User: The target is a cytoplasmic protein from unclassified Elusimicrobiota.

Target sequence: MNKKLLFMIFTDEACKQNHAFMYALECHKKGNKVRIILEGPAAACLNRLPEDGKFSGLFKLAKKNGLIEGVCKTAAGGCSTNKKARNVARMTEAEGLELISDLNGHAGIGRFIKNGYQVLVF

Starting binder: GLTEDEYDEFFVFVWKARVNSDDLDEFARKLIEFMREKGISVSDIEDILYENKELPGFRKSTVEFAVRKVKEGA

The two are predicted to dock like this:
């Protein structure tokens, strides 16, 4: 497979987040170029890492394979002066992931469309 | 209390310690080491843990265990 796939994950639903990661990993394993962006409510999926072994496993494998492009900076609270509102941004930093802000503080898709990515939205 | 920058730095460490520990004893040991290395008070670690007790992985029983161990290790 030689497709380029961008997984844009917005949903806060755990089952959908798990499946999005599973599909991203499946597509990657089959030879496609895969990137994952966490947006909107899905930025908070990092909260699942300490205690959700299934999600943590999926997340860590995706990260190990370089699939996670980053987390939307605005969704992560990266510009907030409130310390709790910045927690997801700090989790993103702790995981070594980029806070993406190339679309007015949000994570844009333009550079992926330009480079021939198909966009899958969750 | 902690400044905004100190909170962010301590949160990053506490988060990484929680995510990378196989059990709560290991988590507590990492917290104690961090406190000793950085000269951080029991009160400051306690504040970070309790302010985040609503997050998964930082529920009340976890925070109480960690605080107890940190106080014993101080």
């Amino acid at each position: 497979m030689n497709k380029k796939l961008l997984f844009m994950i917005f949903t806060d639903e755990a089952c959908k987040q798990n499946h999005a990661f599973m599909y991203a990993l499946e597509c990657h394993k089959k030879g496609n170029k895969v990137r994952i962006i966490l947006e909107g409510p899905a930025a908070a999926c990092l909260n699942r890492l300490p205690e959700d072994g299934k999600f943590s496993g999926l997340f860590k494998l995706a990260k190990k394979n370089g699939l996670i492009e980053g987390v939307c900076k605005t969704a992560a609270g990266g510009c907030s002066t409130n310390k709790k509102a910045r927690n997801v941004a700090r989790m993103t930093e702790a995981e070594g992931l980029e806070l993406i802000s190339d679309l007015n503080g949000h994570a844009g898709i333009g550079r992926f469309i330009k480079n021939g990515y198909q966009v899958l939205v969750f | 209390g902690l400044t905004e920058d100190e909170y962010d730095e301590f949160f990053v460490f506490v988060w990484k310690a929680r995510v990378n520990s196989d059990d709560l004893d290991e988590f507590a040991r990492k917290l104690i080491e961090f406190m000793r290395e950085k000269g951080i008070s029991v009160s400051d670690i306690e504040d970070i843990l309790y302010e985040n007790k609503e997050l998964p992985g930082f529920r009340k029983s976890t925070v109480e265990f960690a605080v107890r161990k940190v106080k014993e290790g101080a």

All structures and binding effects here are computed predictions, with no experimental measurement behind them.

Binder D8, in helix 1, forms salt bridges with target R86 and R90. What does D8Y do?

Expert: D8Y is predicted to impair binding. The mutant cannot be placed reliably on the target, plausibly because tyrosine lacks the charge that pairs with these arginines.

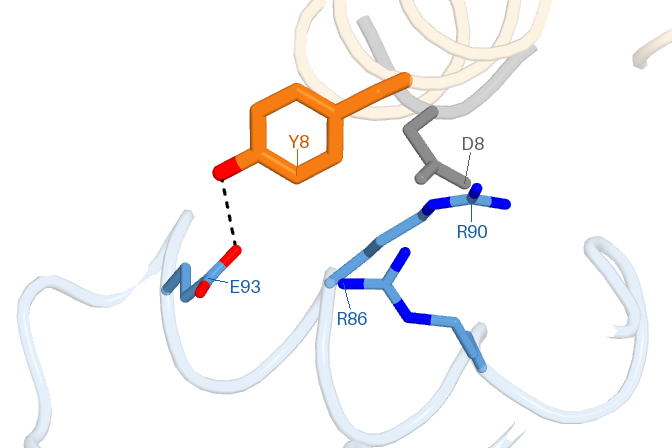
D8Y with target R86, R90 and E93, showing the old side chain in gray, the new in orange and target residues in blue. Only one of the repeated predictions is pictured each time, with dashes for its possible hydrogen bonds; the discussion ignores those that don't recur across predictions.

User: Binder K16, further along helix 1, rests against target A94. What about K16I?

Expert: This substitution is predicted to destabilize the complex. No dependable binding arrangement emerges, so the cause is unclear, though branched, uncharged isoleucine may be a poor replacement for flexible lysine.

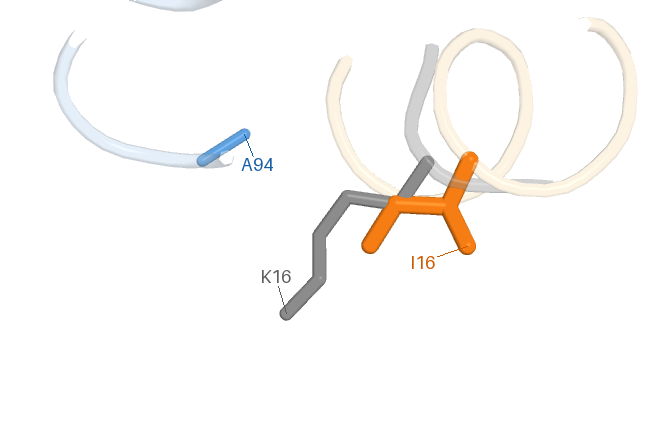
K16I beside target A94.

User: In helix 3, binder E54 makes a salt bridge with target K84. How does E54D fare?

Expert: Predicted binding is essentially unchanged, and the parent sequence stays. The shorter aspartate has no lasting contact with the target, suggesting that this bridge contributes little.

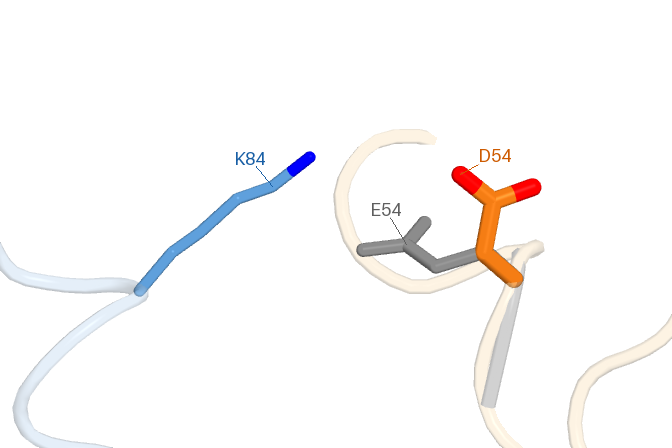
E54D with target K84.

User: Binder P56, also in helix 3, lies against target N47. What happens with P56M?

Expert: P56M is predicted to improve binding greatly, and this mutant becomes the parent sequence. Methionine only grazes target N47, P50 and M91, but contacts shift elsewhere. Binder K16 gains a salt bridge to target E95, V19 a backbone hydrogen bond to target K60, and L55 a contact with target N87. Binder Y7, D8 and F11 lose their respective links to target K83, R86 and R90. Removing proline may relax the helix and let the binder settle differently.

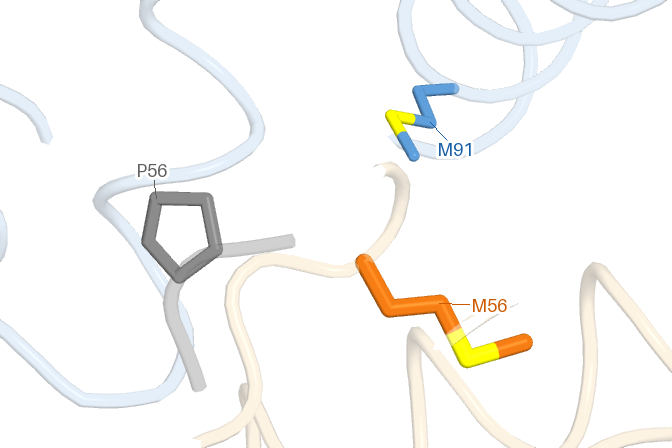
P56M near target M91, with the old binder laid onto the new pose.

User: Binder W15, in helix 1, nestles among target L46, L49, P50, M91 and E95. What does W15Y change?

Expert: It is predicted to impair binding. Tyrosine hydrogen-bonds to the target's L46 backbone and touches P50, M91, A94 and E95, but no longer L49. Binder K16 also loses its salt bridge. Despite contacts gained earlier in the helix, the smaller ring probably fills this largely hydrophobic patch less well.

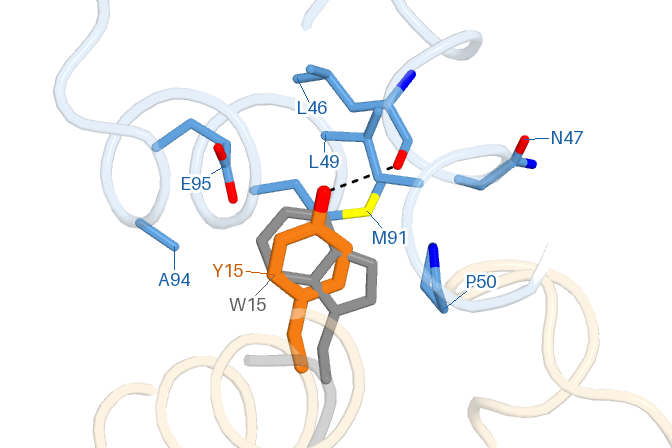
W15Y among target L46, L49, P50, M91, A94 and E95.

User: Binder V19 touches target L49 and P50, and has that backbone hydrogen bond to K60. And V19A?

Expert: The substitution is predicted to destabilize the complex. Alanine keeps only the contact with target P50, and is likely too small to cover the neighboring leucine.

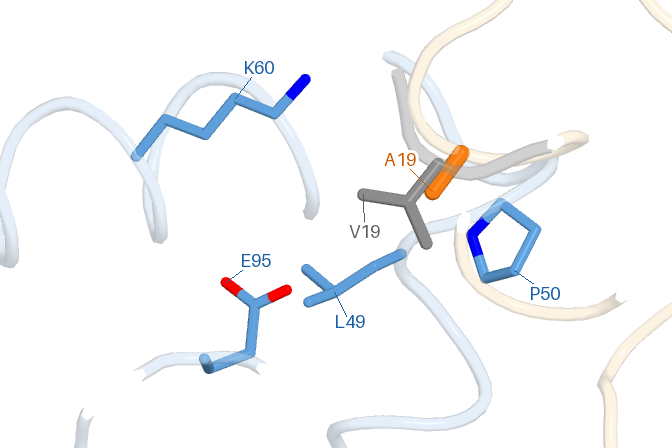
V19A with target L49, P50, K60 and E95.

User: What about W15M, at the tryptophan that contacts target L46, L49, P50, M91 and E95?

Expert: Methionine here is predicted to impair binding severely, and the mutant finds no convincing position on the target. Together with W15Y, this suggests that the patch needs tryptophan's broad, rigid ring system.

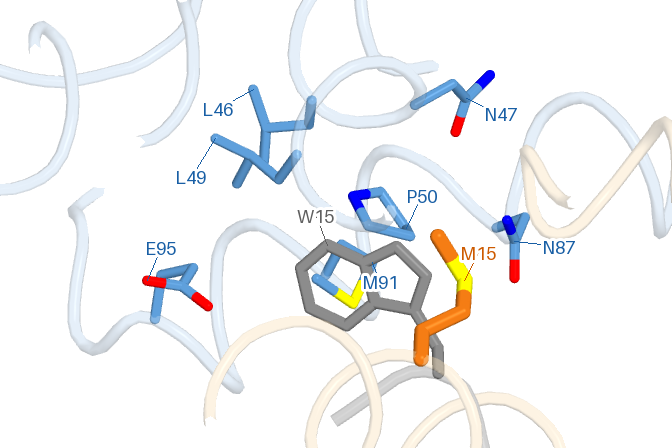
W15M among target L46, L49, P50, M91 and E95.

User: Binder K16 now touches target A94, hydrogen-bonds to its backbone and pairs with E95. What follows from K16D?

Expert: K16D is predicted to destabilize the complex greatly. Those interactions disappear, and aspartate puts a negative charge near target E95, probably turning attraction into repulsion.

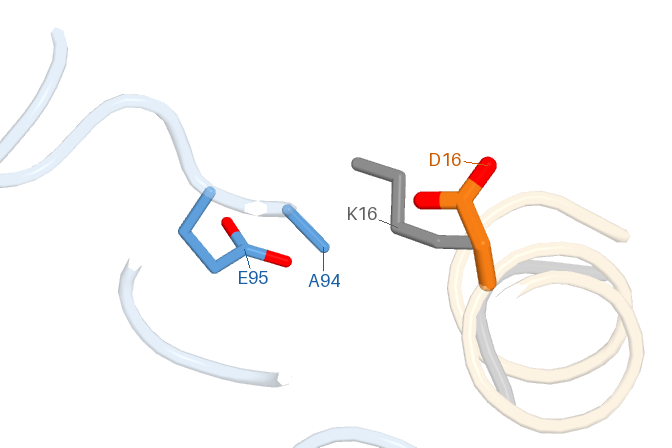
K16D beside target A94 and E95.

User: The binder's own E51, in helix 3, just brushes target K84. Does E51Q matter?

Expert: It is predicted to leave binding about the same. Glutamine makes no persistent target contact, and there was apparently little to lose.

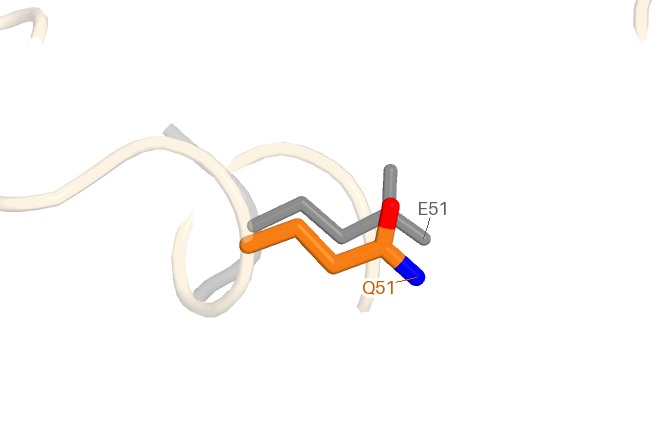
Binder E51Q, with no target residue close enough to draw.

User: Binder D8 now leans on target R90 and forms a salt bridge with it. How about D8E?

Expert: The predicted stability of the complex hardly changes, so D8 stays. Glutamate bridges to both target R86 and R90 and reaches K83, while binder V19 loses its backbone hydrogen bond. Considered alongside D8Y, this suggests that charge matters more here than length.

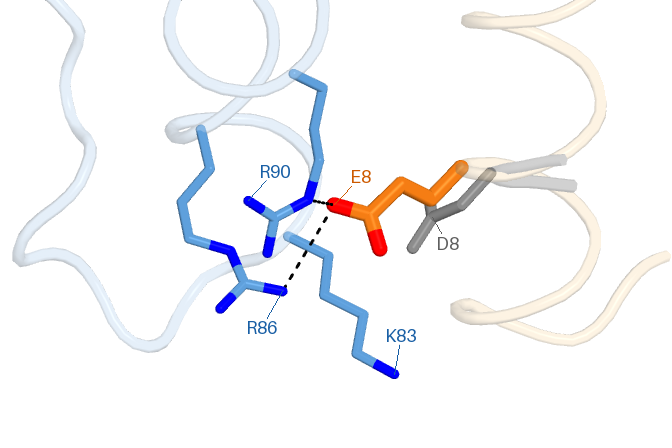
D8E with target K83, R86 and R90.

User: Binder L55, in helix 3, sits against target K84 and N87. What does L55K do?

Expert: Lysine is predicted to impair binding. It makes only glancing contact with target N47, K84, N87 and M91, perhaps because a charged side chain settles against this surface less readily than leucine.

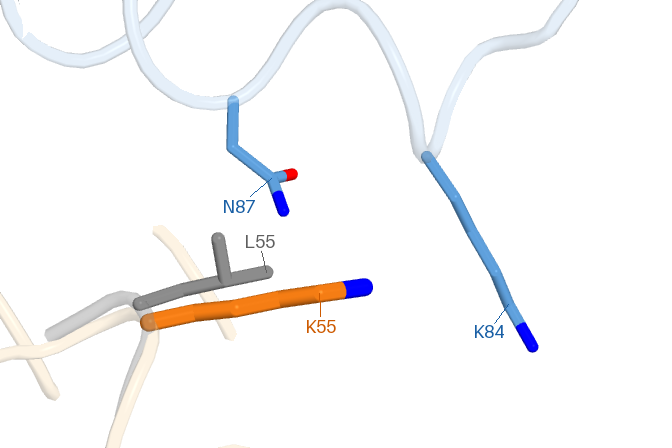
L55K near target K84 and N87.

User: Binder F11, in helix 1, contacts target N87 and M91. What is the effect of F11M?

Expert: F11M is predicted to stabilize the complex, and it joins P56M in the parent sequence. Methionine touches the same residues, while binder D5 gains a salt bridge to target R90 and W15 a hydrogen bond to the target's L46 backbone. A flexible side chain may let helix 1 seat better.

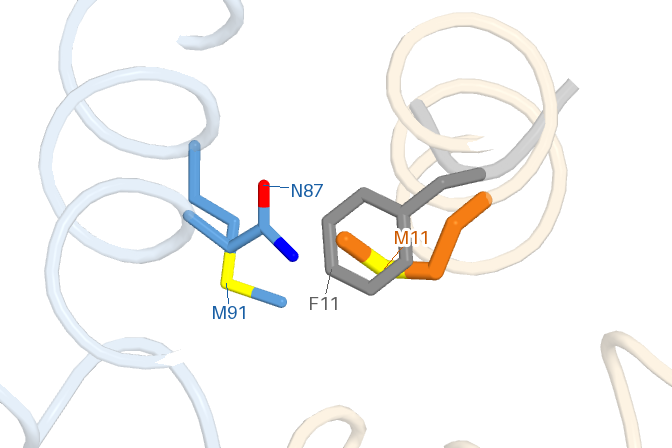
F11M against target N87 and M91.

User: Binder R18, in helix 1, touches target P50 and forms a salt bridge with target E51. What about R18L?

Expert: This is predicted to impair binding sharply. Leucine touches both residues but cannot form the bridge. Binder K16 and R59 also lose their salt bridges, and L55 its contact with target M91, so the arginine's charge probably helps anchor the wider interface.

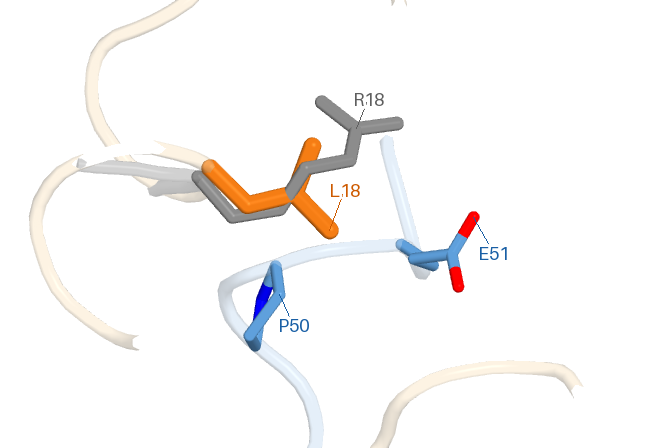
R18L beside target P50 and E51.

User: Binder L55 now lies against target N87 and M91. How does L55E compare?

Expert: It is predicted to destabilize the complex. Glutamate pairs with target K84 and still touches N87, but leaves M91. Binder D5 and K16 lose their salt bridges, and W15 its hydrogen bond. With either charge disfavored, position 55 seems to prefer a nonpolar side chain.

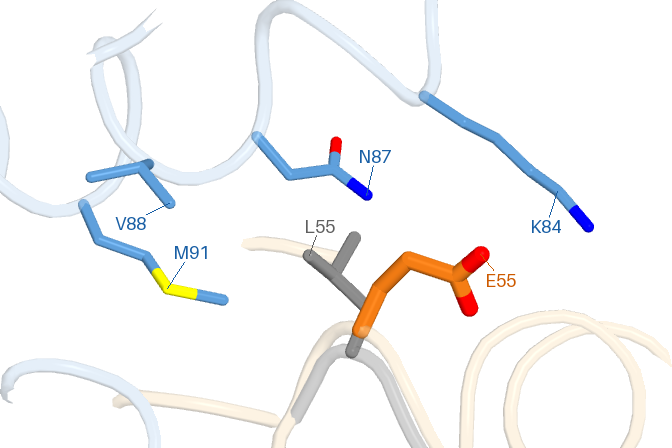
L55E with target K84, N87, V88 and M91.

User: Binder N20, in helix 1, has no consistent target contact. What happens with N20Y?

Expert: Little change in binding is predicted, and N20 is retained. Tyrosine meets target K60 and E95, hydrogen-bonding to the latter, and binder E4 and L55 also gain contacts. Losses at binder D5, D8 and M11 may offset these gains.

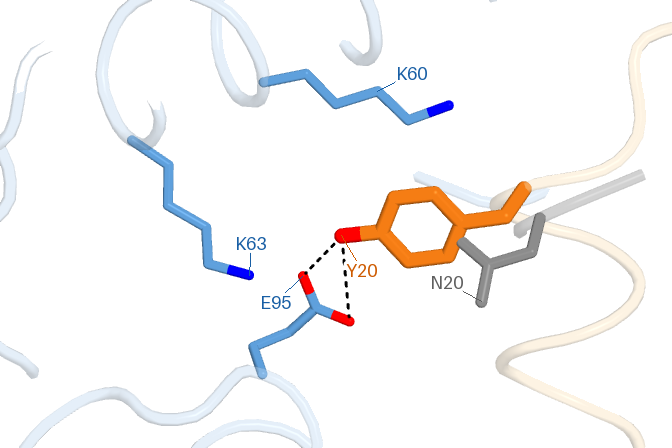
N20Y near target K60, K63 and E95.

User: Binder R59, in a loop, lies against target E51, with a salt bridge and a backbone hydrogen bond. What does R59M do?

Expert: R59M is predicted to destabilize the complex severely. The mutant has no reliable bound arrangement, probably because methionine cannot replace arginine's charge pairing with that glutamate.

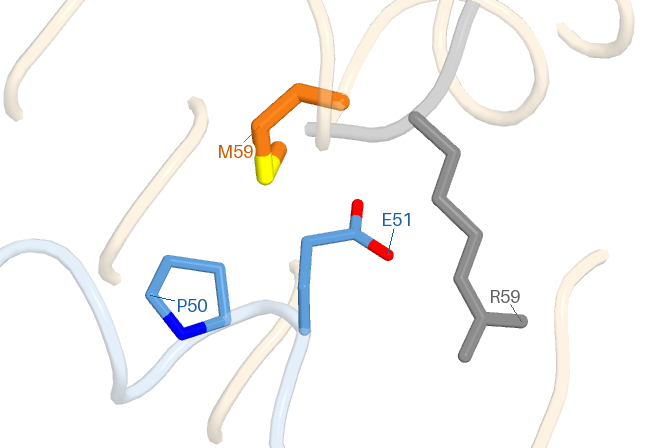
R59M with target P50 and E51.

User: Which design comes out best overall?

Expert: F11M/P56M, which is predicted to improve binding greatly over the starting binder.

Its sequence: GLTEDEYDEFMVFVWKARVNSDDLDEFARKLIEFMREKGISVSDIEDILYENKELMGFRKSTVEFAVRKVKEGA

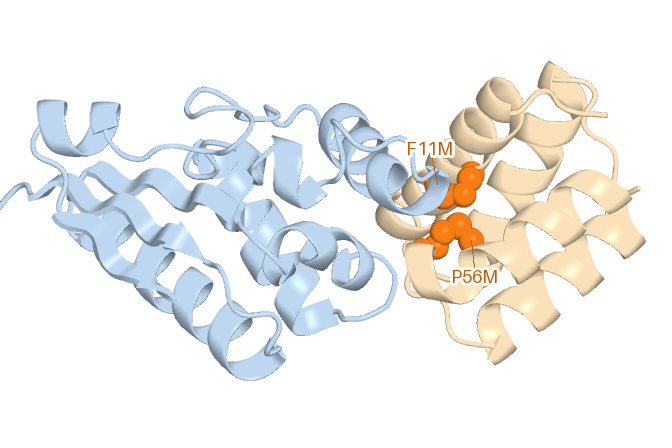
The final complex, with the target in pale blue, the binder in pale orange and the F11M/P56M side chains as orange spheres.

User: What does this target want from a binder?

Expert: The predictions favor a hydrophobic center flanked by complementary charges. Binder W15 and V19 cover the patch around target L49 and P50, while binder M11 and L55 meet target N87 and M91. At position 56, methionine is strongly favored over proline, perhaps through helix shape, since it makes little direct contact.

Around that center, the predictions favor arginines at binder 18 and 59 facing target E51, lysine at 16 facing target E95, and either acidic residue at 8 facing target R86 and R90. They disfavor removing or reversing those charges, shrinking binder W15 or V19, and putting a charge at 55. Extra contacts alone, as with N20Y, need not improve predicted binding.